Designing a minibinder against a phage ABA sandwich protein

The target was a phage ABA sandwich domain-containing protein from a viral metagenome.

Target sequence: MTEIEIDRKMAEKVMGWTVAANVYDEGGSGLWLYNGKLSGETVVKKFADFKPSINITHTFEVVKKMREKGFFLILNDTGCQYRCAFSSHENKAWEIFINKPPNDLYVWEATPQLAICLAALEAVK

Starting binder: MSEREVLLRLLKKIIKYEGRGVPSDVDFRELRRRLKRGEEPSEELKEVVQEAAVKVAEEEEAEAAQ

Folding the sequences together gives this model.
């Protein structure tokens, strides 16, 4: 899955936005993000300005949205890779604290941005 | 803006790009005529138009980046 494909999935599956062509400006171009029906009143921003797969600030917009959905970030820097899961239950944080990682929702990636995005995608399935 | 108006705007963009060598196996001019005559858009028609418009927008961005 490419970074652009991941960014689109975050917009659509986590943020709840629609990725579509510009319909609100005469002569406008490119891909845009809409929160609802396609119109100027629902436009969020250009798709190109939302890059959670590589921009950590945008990655934490995904984290904030996941928190609003009741999912808690678990992120570890293991020295070689980052591992990440989103948990819907506080008690899983205690399992990690005692060195018993939950098995099924963890992803392993070279960057925290990728680990967070792919873990969020796994959690919203 | 009505769903019909959105689709007609998207079709205008798609048709403009067909003249610039973007190939298509769908007759978008006929789809536009059907909508203008008052046909209610099916979900399949909406998906086809929206997907094609996304491809056009992707090509616009690729051209601007050169």
């Amino acid at each position: 899955m490419t970074e652009i494909e991941i960014d689109r999935k975050m917009a659509e599956k986590v943020m709840g936005w629609t990725v579509a062509a510009n319909v609100y400006d005469e002569g406008g171009s490119g891909l845009w993000l809409y929160n609802g029906k396609l119109s100027g009143e629902t436009v969020v921003k250009k798709f190109a300005d939302f890059k959670p797969s590589i921009n950590i600030t945008h990655t934490f917009e995904v984290v904030k949205k996941m928190r609003e959905k009741g999912f808690f970030l678990i992120l570890n820097d293991t020295g070689c890779q980052y591992r990440c899961a989103f948990s819907s239950h506080e008690n899983k944080a205690w399992e990690i604290f005692i060195n018993k990682p939950p098995n099924d929702l963890y992803v392993w990636e070279a960057t925290p941005q990728l680990a967070i995005c792919l873990a969020a995608l796994e959690a919203v399935k | 803006m009505s769903e019909r108006e959105v689709l007609l705007r998207l079709l205008k963009k798609i048709i403009k790009y067909e003249g610039r060598g973007v190939p298509s196996d769908v007759d978008f001019r006929e789809l536009r005529r059907r909508l203008k005559r008052g046909e209610e858009p099916s979900e399949e028609l909406k998906e086809v138009v929206q997907e094609a418009a996304v491809k056009v927008a992707e090509e616009e961005e690729a051209e601007a980046a050169q």

Every structure and outcome here was computed, and none rests on a binding measurement.

1. The replacement F28W, in the binder's second helix, gave a predicted loss against the starting design, the first parent. F28 had made no lasting contact with the target, yet the candidate could not be docked reliably. The larger ring may have disturbed the binder's own fold.

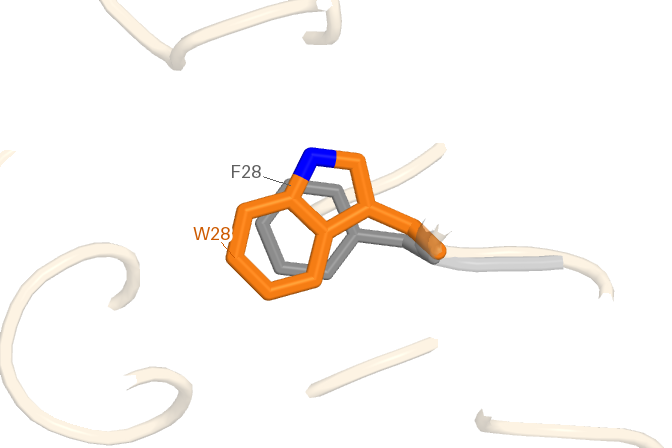
F28W overlaid on the parent's pose, with the old side chain gray and the new one orange; target residues, blue in these close-ups, are too distant to appear. In every panel, a dashed line is a polar contact in that particular model; the text follows the consensus of the predictions, so the two can differ.

2. Combining K13H in helix 1 with A57W, E60L and E61H in helix 3 also produced a predicted loss. K13, E60 and E61 had hydrogen bonded to the target's backbone, and A57 had nestled against target A21, G30 and L31. The new binding mode was uncertain, and no single replacement could be blamed.

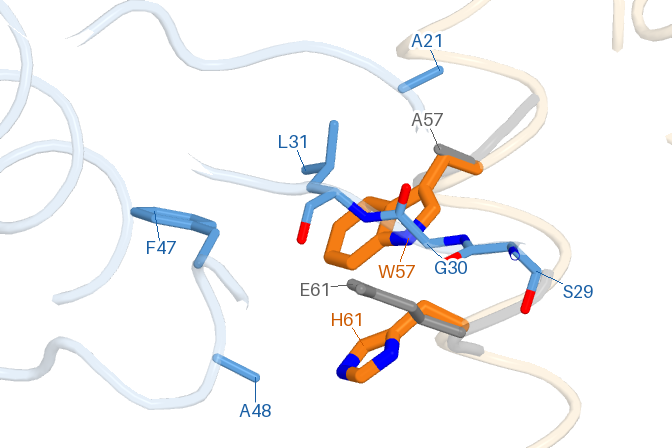
A57W and E61H overlaid on the parent's pose, near target A21, S29, G30 and L31.

3. A57R alone came out as a predicted loss, again without a dependable pose. Alanine's methyl group had fitted against target A21, G30 and L31, where a long, charged arginine probably had too little room.

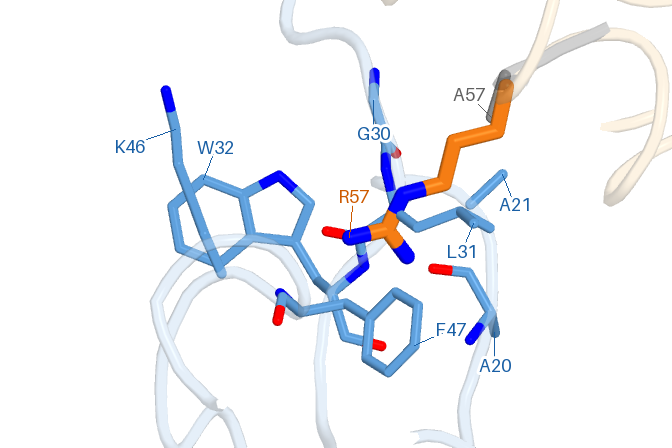
A57R overlaid on the parent's pose, near target A21, G30 and L31.

4. Together, M1L, L35V, Q50Y and E58L brought a predicted gain and became the parent. In helix 3, Q50 had held no stable contact, whereas Y50 lay along the target strand at T18, V19 and A20 and hydrogen bonded to the V19 backbone. L58 and the N-terminal L1 turned glancing contacts into hydrophobic packing with target L31 and V23, respectively, while V35 in helix 2 stayed off the interface. Binder E51 also gained a salt bridge to target R8. The credit belonged to the set as a whole.

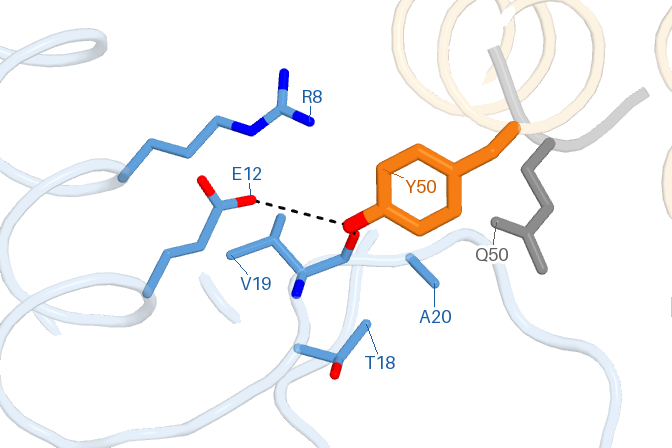
Q50Y beside target R8, E12, T18, V19 and A20.

5. With L10Q, in helix 1, came a predicted gain, and it was carried forward. Glutamine rested against target V23 as leucine had. Binder L1 and V6 picked up target Y24, although K13 lost its backbone hydrogen bonds to target N22 and G28. A polar side chain may have let the helix settle differently against this loop.

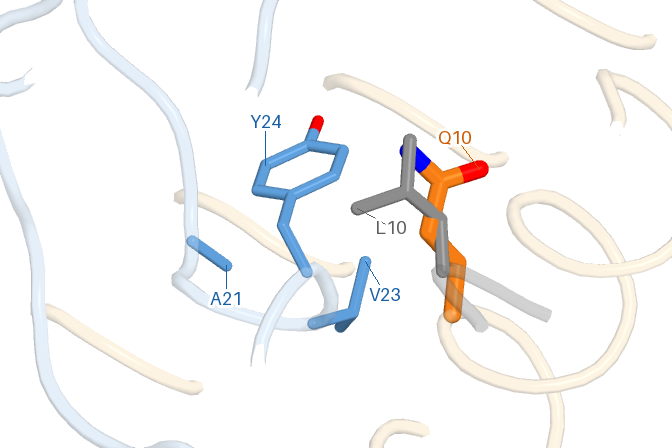
L10Q beside target A21, V23 and Y24.

6. V56A, in helix 3, yielded a predicted gain and joined the parent. Neither valine nor alanine engaged the target, but nearby A57 regained target G30, and binder E60 recovered its contacts with S29 and the G30 backbone. The effect was presumably indirect, perhaps because alanine favors a helix more than valine does.

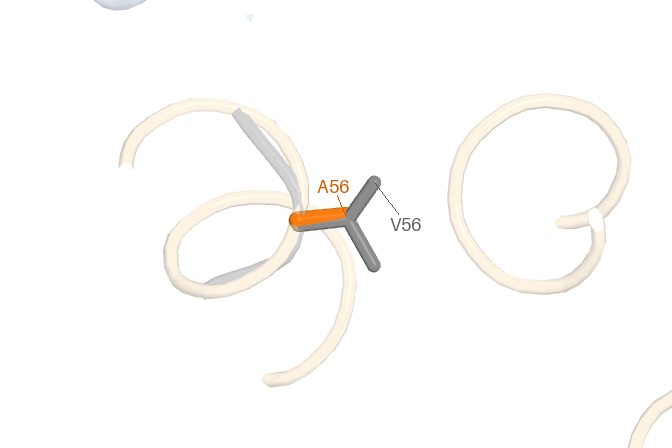
V56A, with no target residue near enough to show.

7. For Y50I, the result was a large predicted loss. Tyrosine had covered target A20 and hydrogen bonded to the V19 backbone, while isoleucine kept no persistent contact. A short, branched hydrophobic group apparently could not substitute for the long ring and its polar tip.

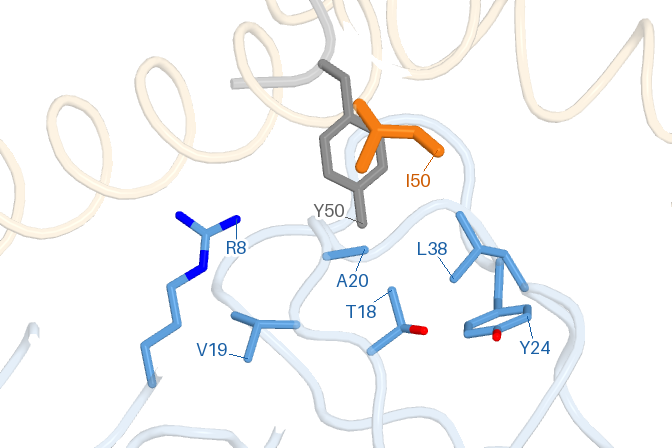
Y50I near target T18, V19 and A20.

8. E61L led to a large predicted loss. Near the end of helix 3, glutamate had leaned against target G30 and L31 and hydrogen bonded to the L31 backbone. Leucine only grazed them, suggesting that this spot needed a hydrogen bond partner more than extra hydrophobic surface.

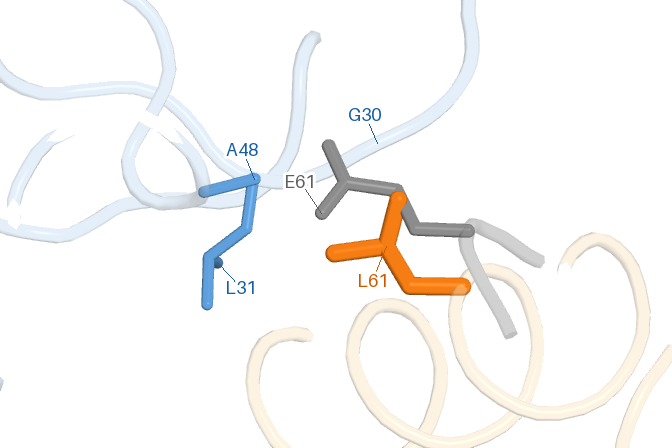
E61L beside target G30, L31 and A48.

9. Shortening a helix 3 side chain with E51D gave a predicted loss. The salt bridge to target R8 survived, so the contacts did not explain the result. Aspartate's shorter reach or weaker preference for helices may have mattered.

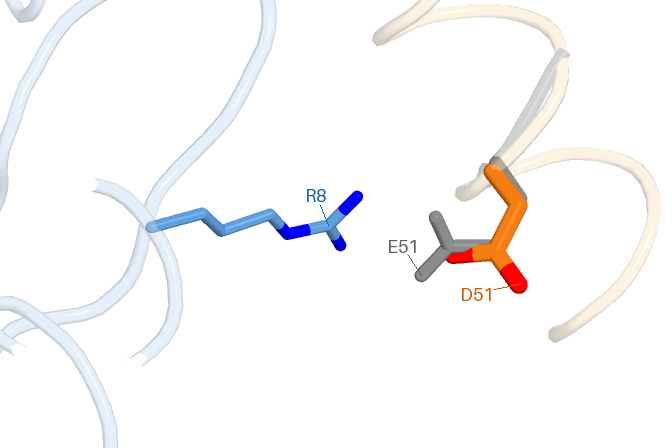
E51D beside target R8.

10. Restoring the original N-terminal residue with L1M made essentially no predicted difference, and the parent kept leucine. Both side chains lay against target Y24, whose ring seemed to accept either hydrophobic partner.

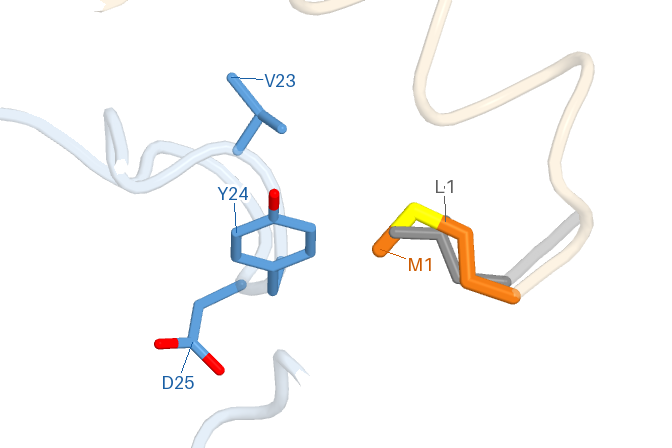
L1M beside target V23, Y24 and D25.

11. A57S was small in size but brought a large predicted loss. Serine still met target A21 and L31 but lost G30, and helix 1 shifted its contacts along the loop at V23 and Y24. A hydroxyl group was probably a poor match for this snug, nonpolar spot.

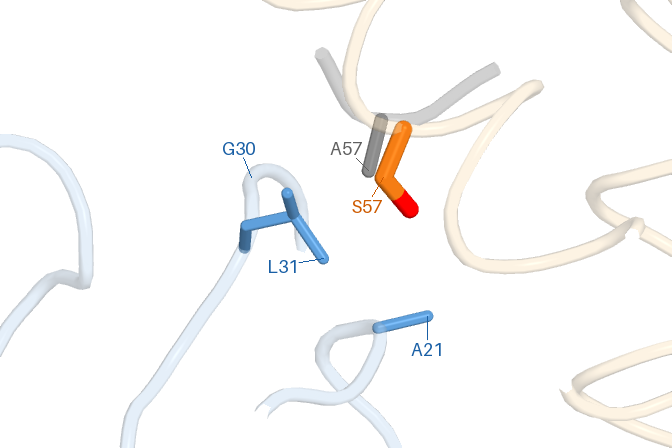
A57S beside target A21, G30 and L31.

12. A large predicted loss followed Y50R. Arginine preserved tyrosine's contact with target A20 and its hydrogen bond to the V19 backbone, but placed a positive charge close to target R8. Binder A57 also slipped off target A21 and G30. Repulsion may have contributed, and the hydrogen bond was evidently not enough.

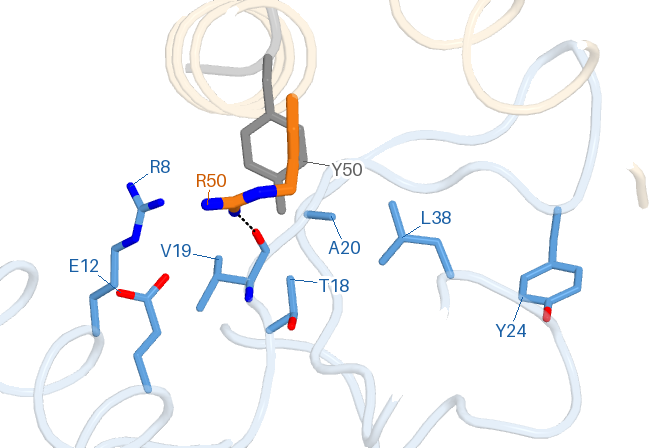
Y50R among target R8, E12, T18, V19 and A20.

13. Y50K likewise resulted in a large predicted loss. Lysine merely brushed target T18, giving up both the A20 contact and the bond to V19. Its flexible chain seemed a poor stand-in for a flat ring against the strand.

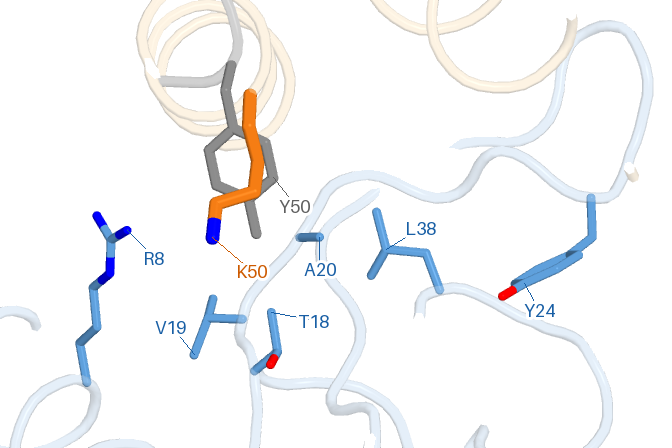
Y50K near target R8, T18, V19 and A20.

14. The candidate carrying L1M, Q10L, P41L and V48L showed a large predicted loss. M1 and L10 kept the parent's contacts with target Y24 and V23, and neither position 41, in a loop, nor position 48, in helix 3, engaged the target. Even so, binder Y50 lost its hold on V19 and A20. L1M had been neutral alone and Q10L undid an earlier gain, but the other replacements could also have contributed.

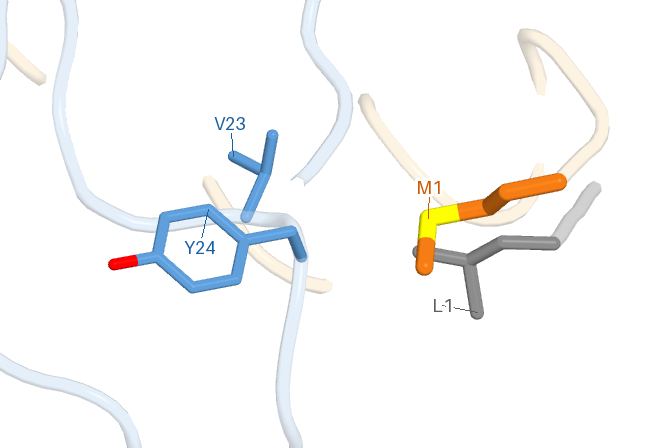
L1M beside target V23 and Y24.

15. Y50E ended in a predicted loss, milder than the other replacements of this tyrosine. Glutamate abandoned target V19 and A20 and only skimmed L38. Its negative charge may have been easier to tolerate near target R8, though no salt bridge appeared.

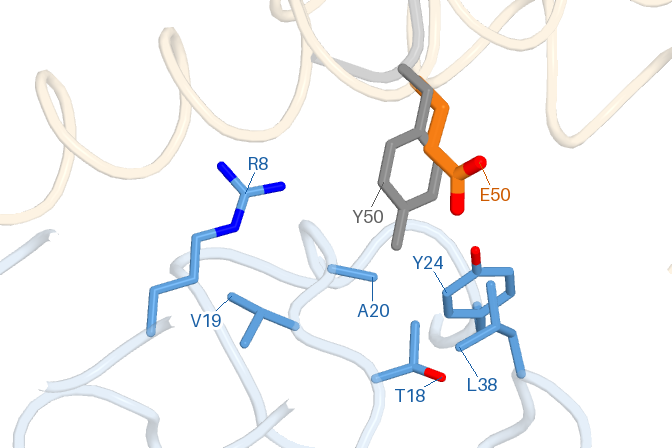
Y50E near target R8, V19, A20 and L38.

16. Enlarging a helix 3 residue with V54F caused a large predicted loss. Valine had rested against target L31, and phenylalanine reached R8 and V19 as well. However, binder V6, Q10 and E61 lost their packing with target Y24, V23 and L31, respectively. The bulkier ring probably pushed the rest of the interface out of place.

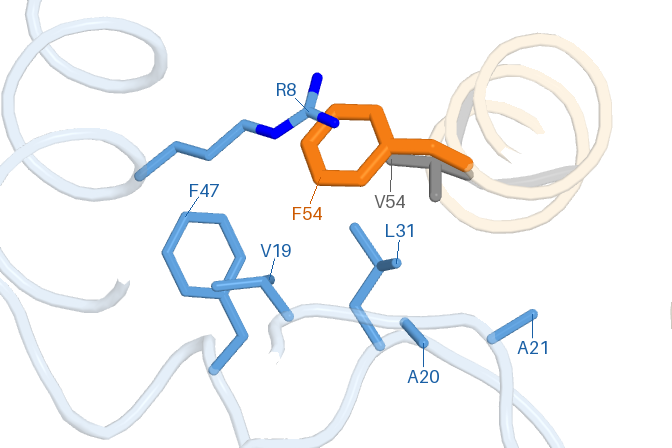
V54F among target R8, V19, A21 and L31.

17. R9W, Q10D and K13H in helix 1, together with A53T in helix 3, amounted to a large predicted loss. R9 had hydrogen bonded to the backbone of target V23, and both R9 and Q10 had touched that residue, while K13 and A53 had made only faint contact. Losing the hold on V23 was a plausible cause, but no trustworthy pose emerged to confirm it.

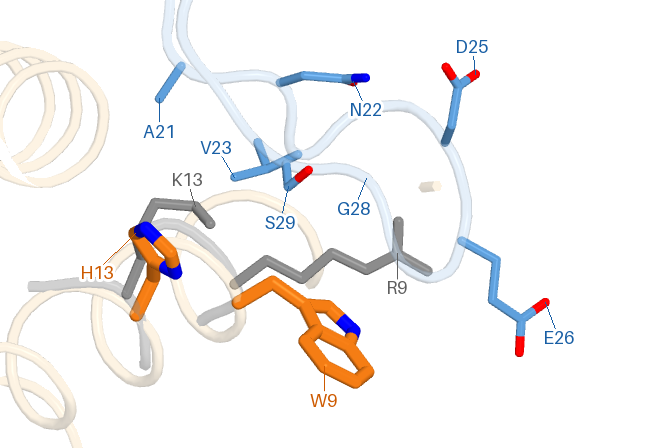
R9W and K13H overlaid on the parent's pose, near target N22, V23, E26 and G28.

18. K13R, Y50F, V54L and E61P combined for a large predicted loss, with the binder's placement unresolved. K13 had been peripheral, but Y50 and E61 had bonded to the target's backbone, and V54 had met target L31. Phenylalanine lacks tyrosine's hydroxyl, leucine adds bulk, and proline both removes the carboxylate and disrupts helices. Their separate effects could not be told apart.

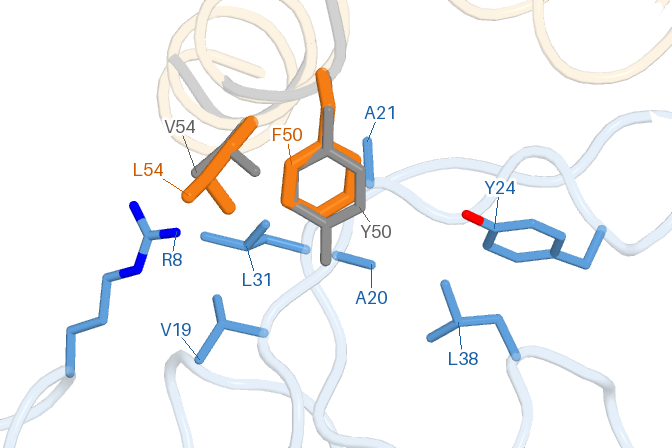
Y50F and V54L overlaid on the parent's pose, near target V19, A20, A21 and L31.

The best design was candidate 6, carrying M1L, L10Q, L35V, Q50Y, V56A and E58L. It showed a large predicted gain over the start, and its interface was modelled with confidence.

Final binder: LSEREVLLRQLKKIIKYEGRGVPSDVDFRELRRRVKRGEEPSEELKEVVYEAAVKAALEEEAEAAQ

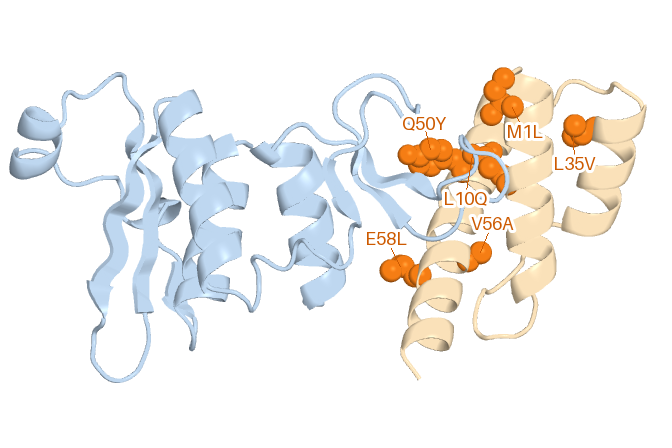
The final complex, with the target pale blue, the binder pale orange and side chains that differ from the start as orange spheres.

For this target, the predictions favor a binder that pairs close nonpolar packing with hydrogen bonds to exposed backbone. Helix 3 carries much of the interface. They favor tyrosine at binder position 50 against target V19 and A20, and glutamate at 51 opposite R8. Around target L31, the preferred design has a compact valine at 54, alanine at 57 and leucine at 58, with E60 and E61 bonding to the backbone of G30 and L31. Just off the interface, alanine is favored over valine at 56.

At the binder's N-terminal end, leucine or methionine at 1 joins V6 against target Y24, R9 bonds to the V23 backbone, and glutamine is favored over leucine at 10. The predictions argue against bulk at 54, a larger or polar residue at 57, leucine at 61, aspartate at 51, and trading Y50 for a branched or charged side chain, especially a positive one near target R8.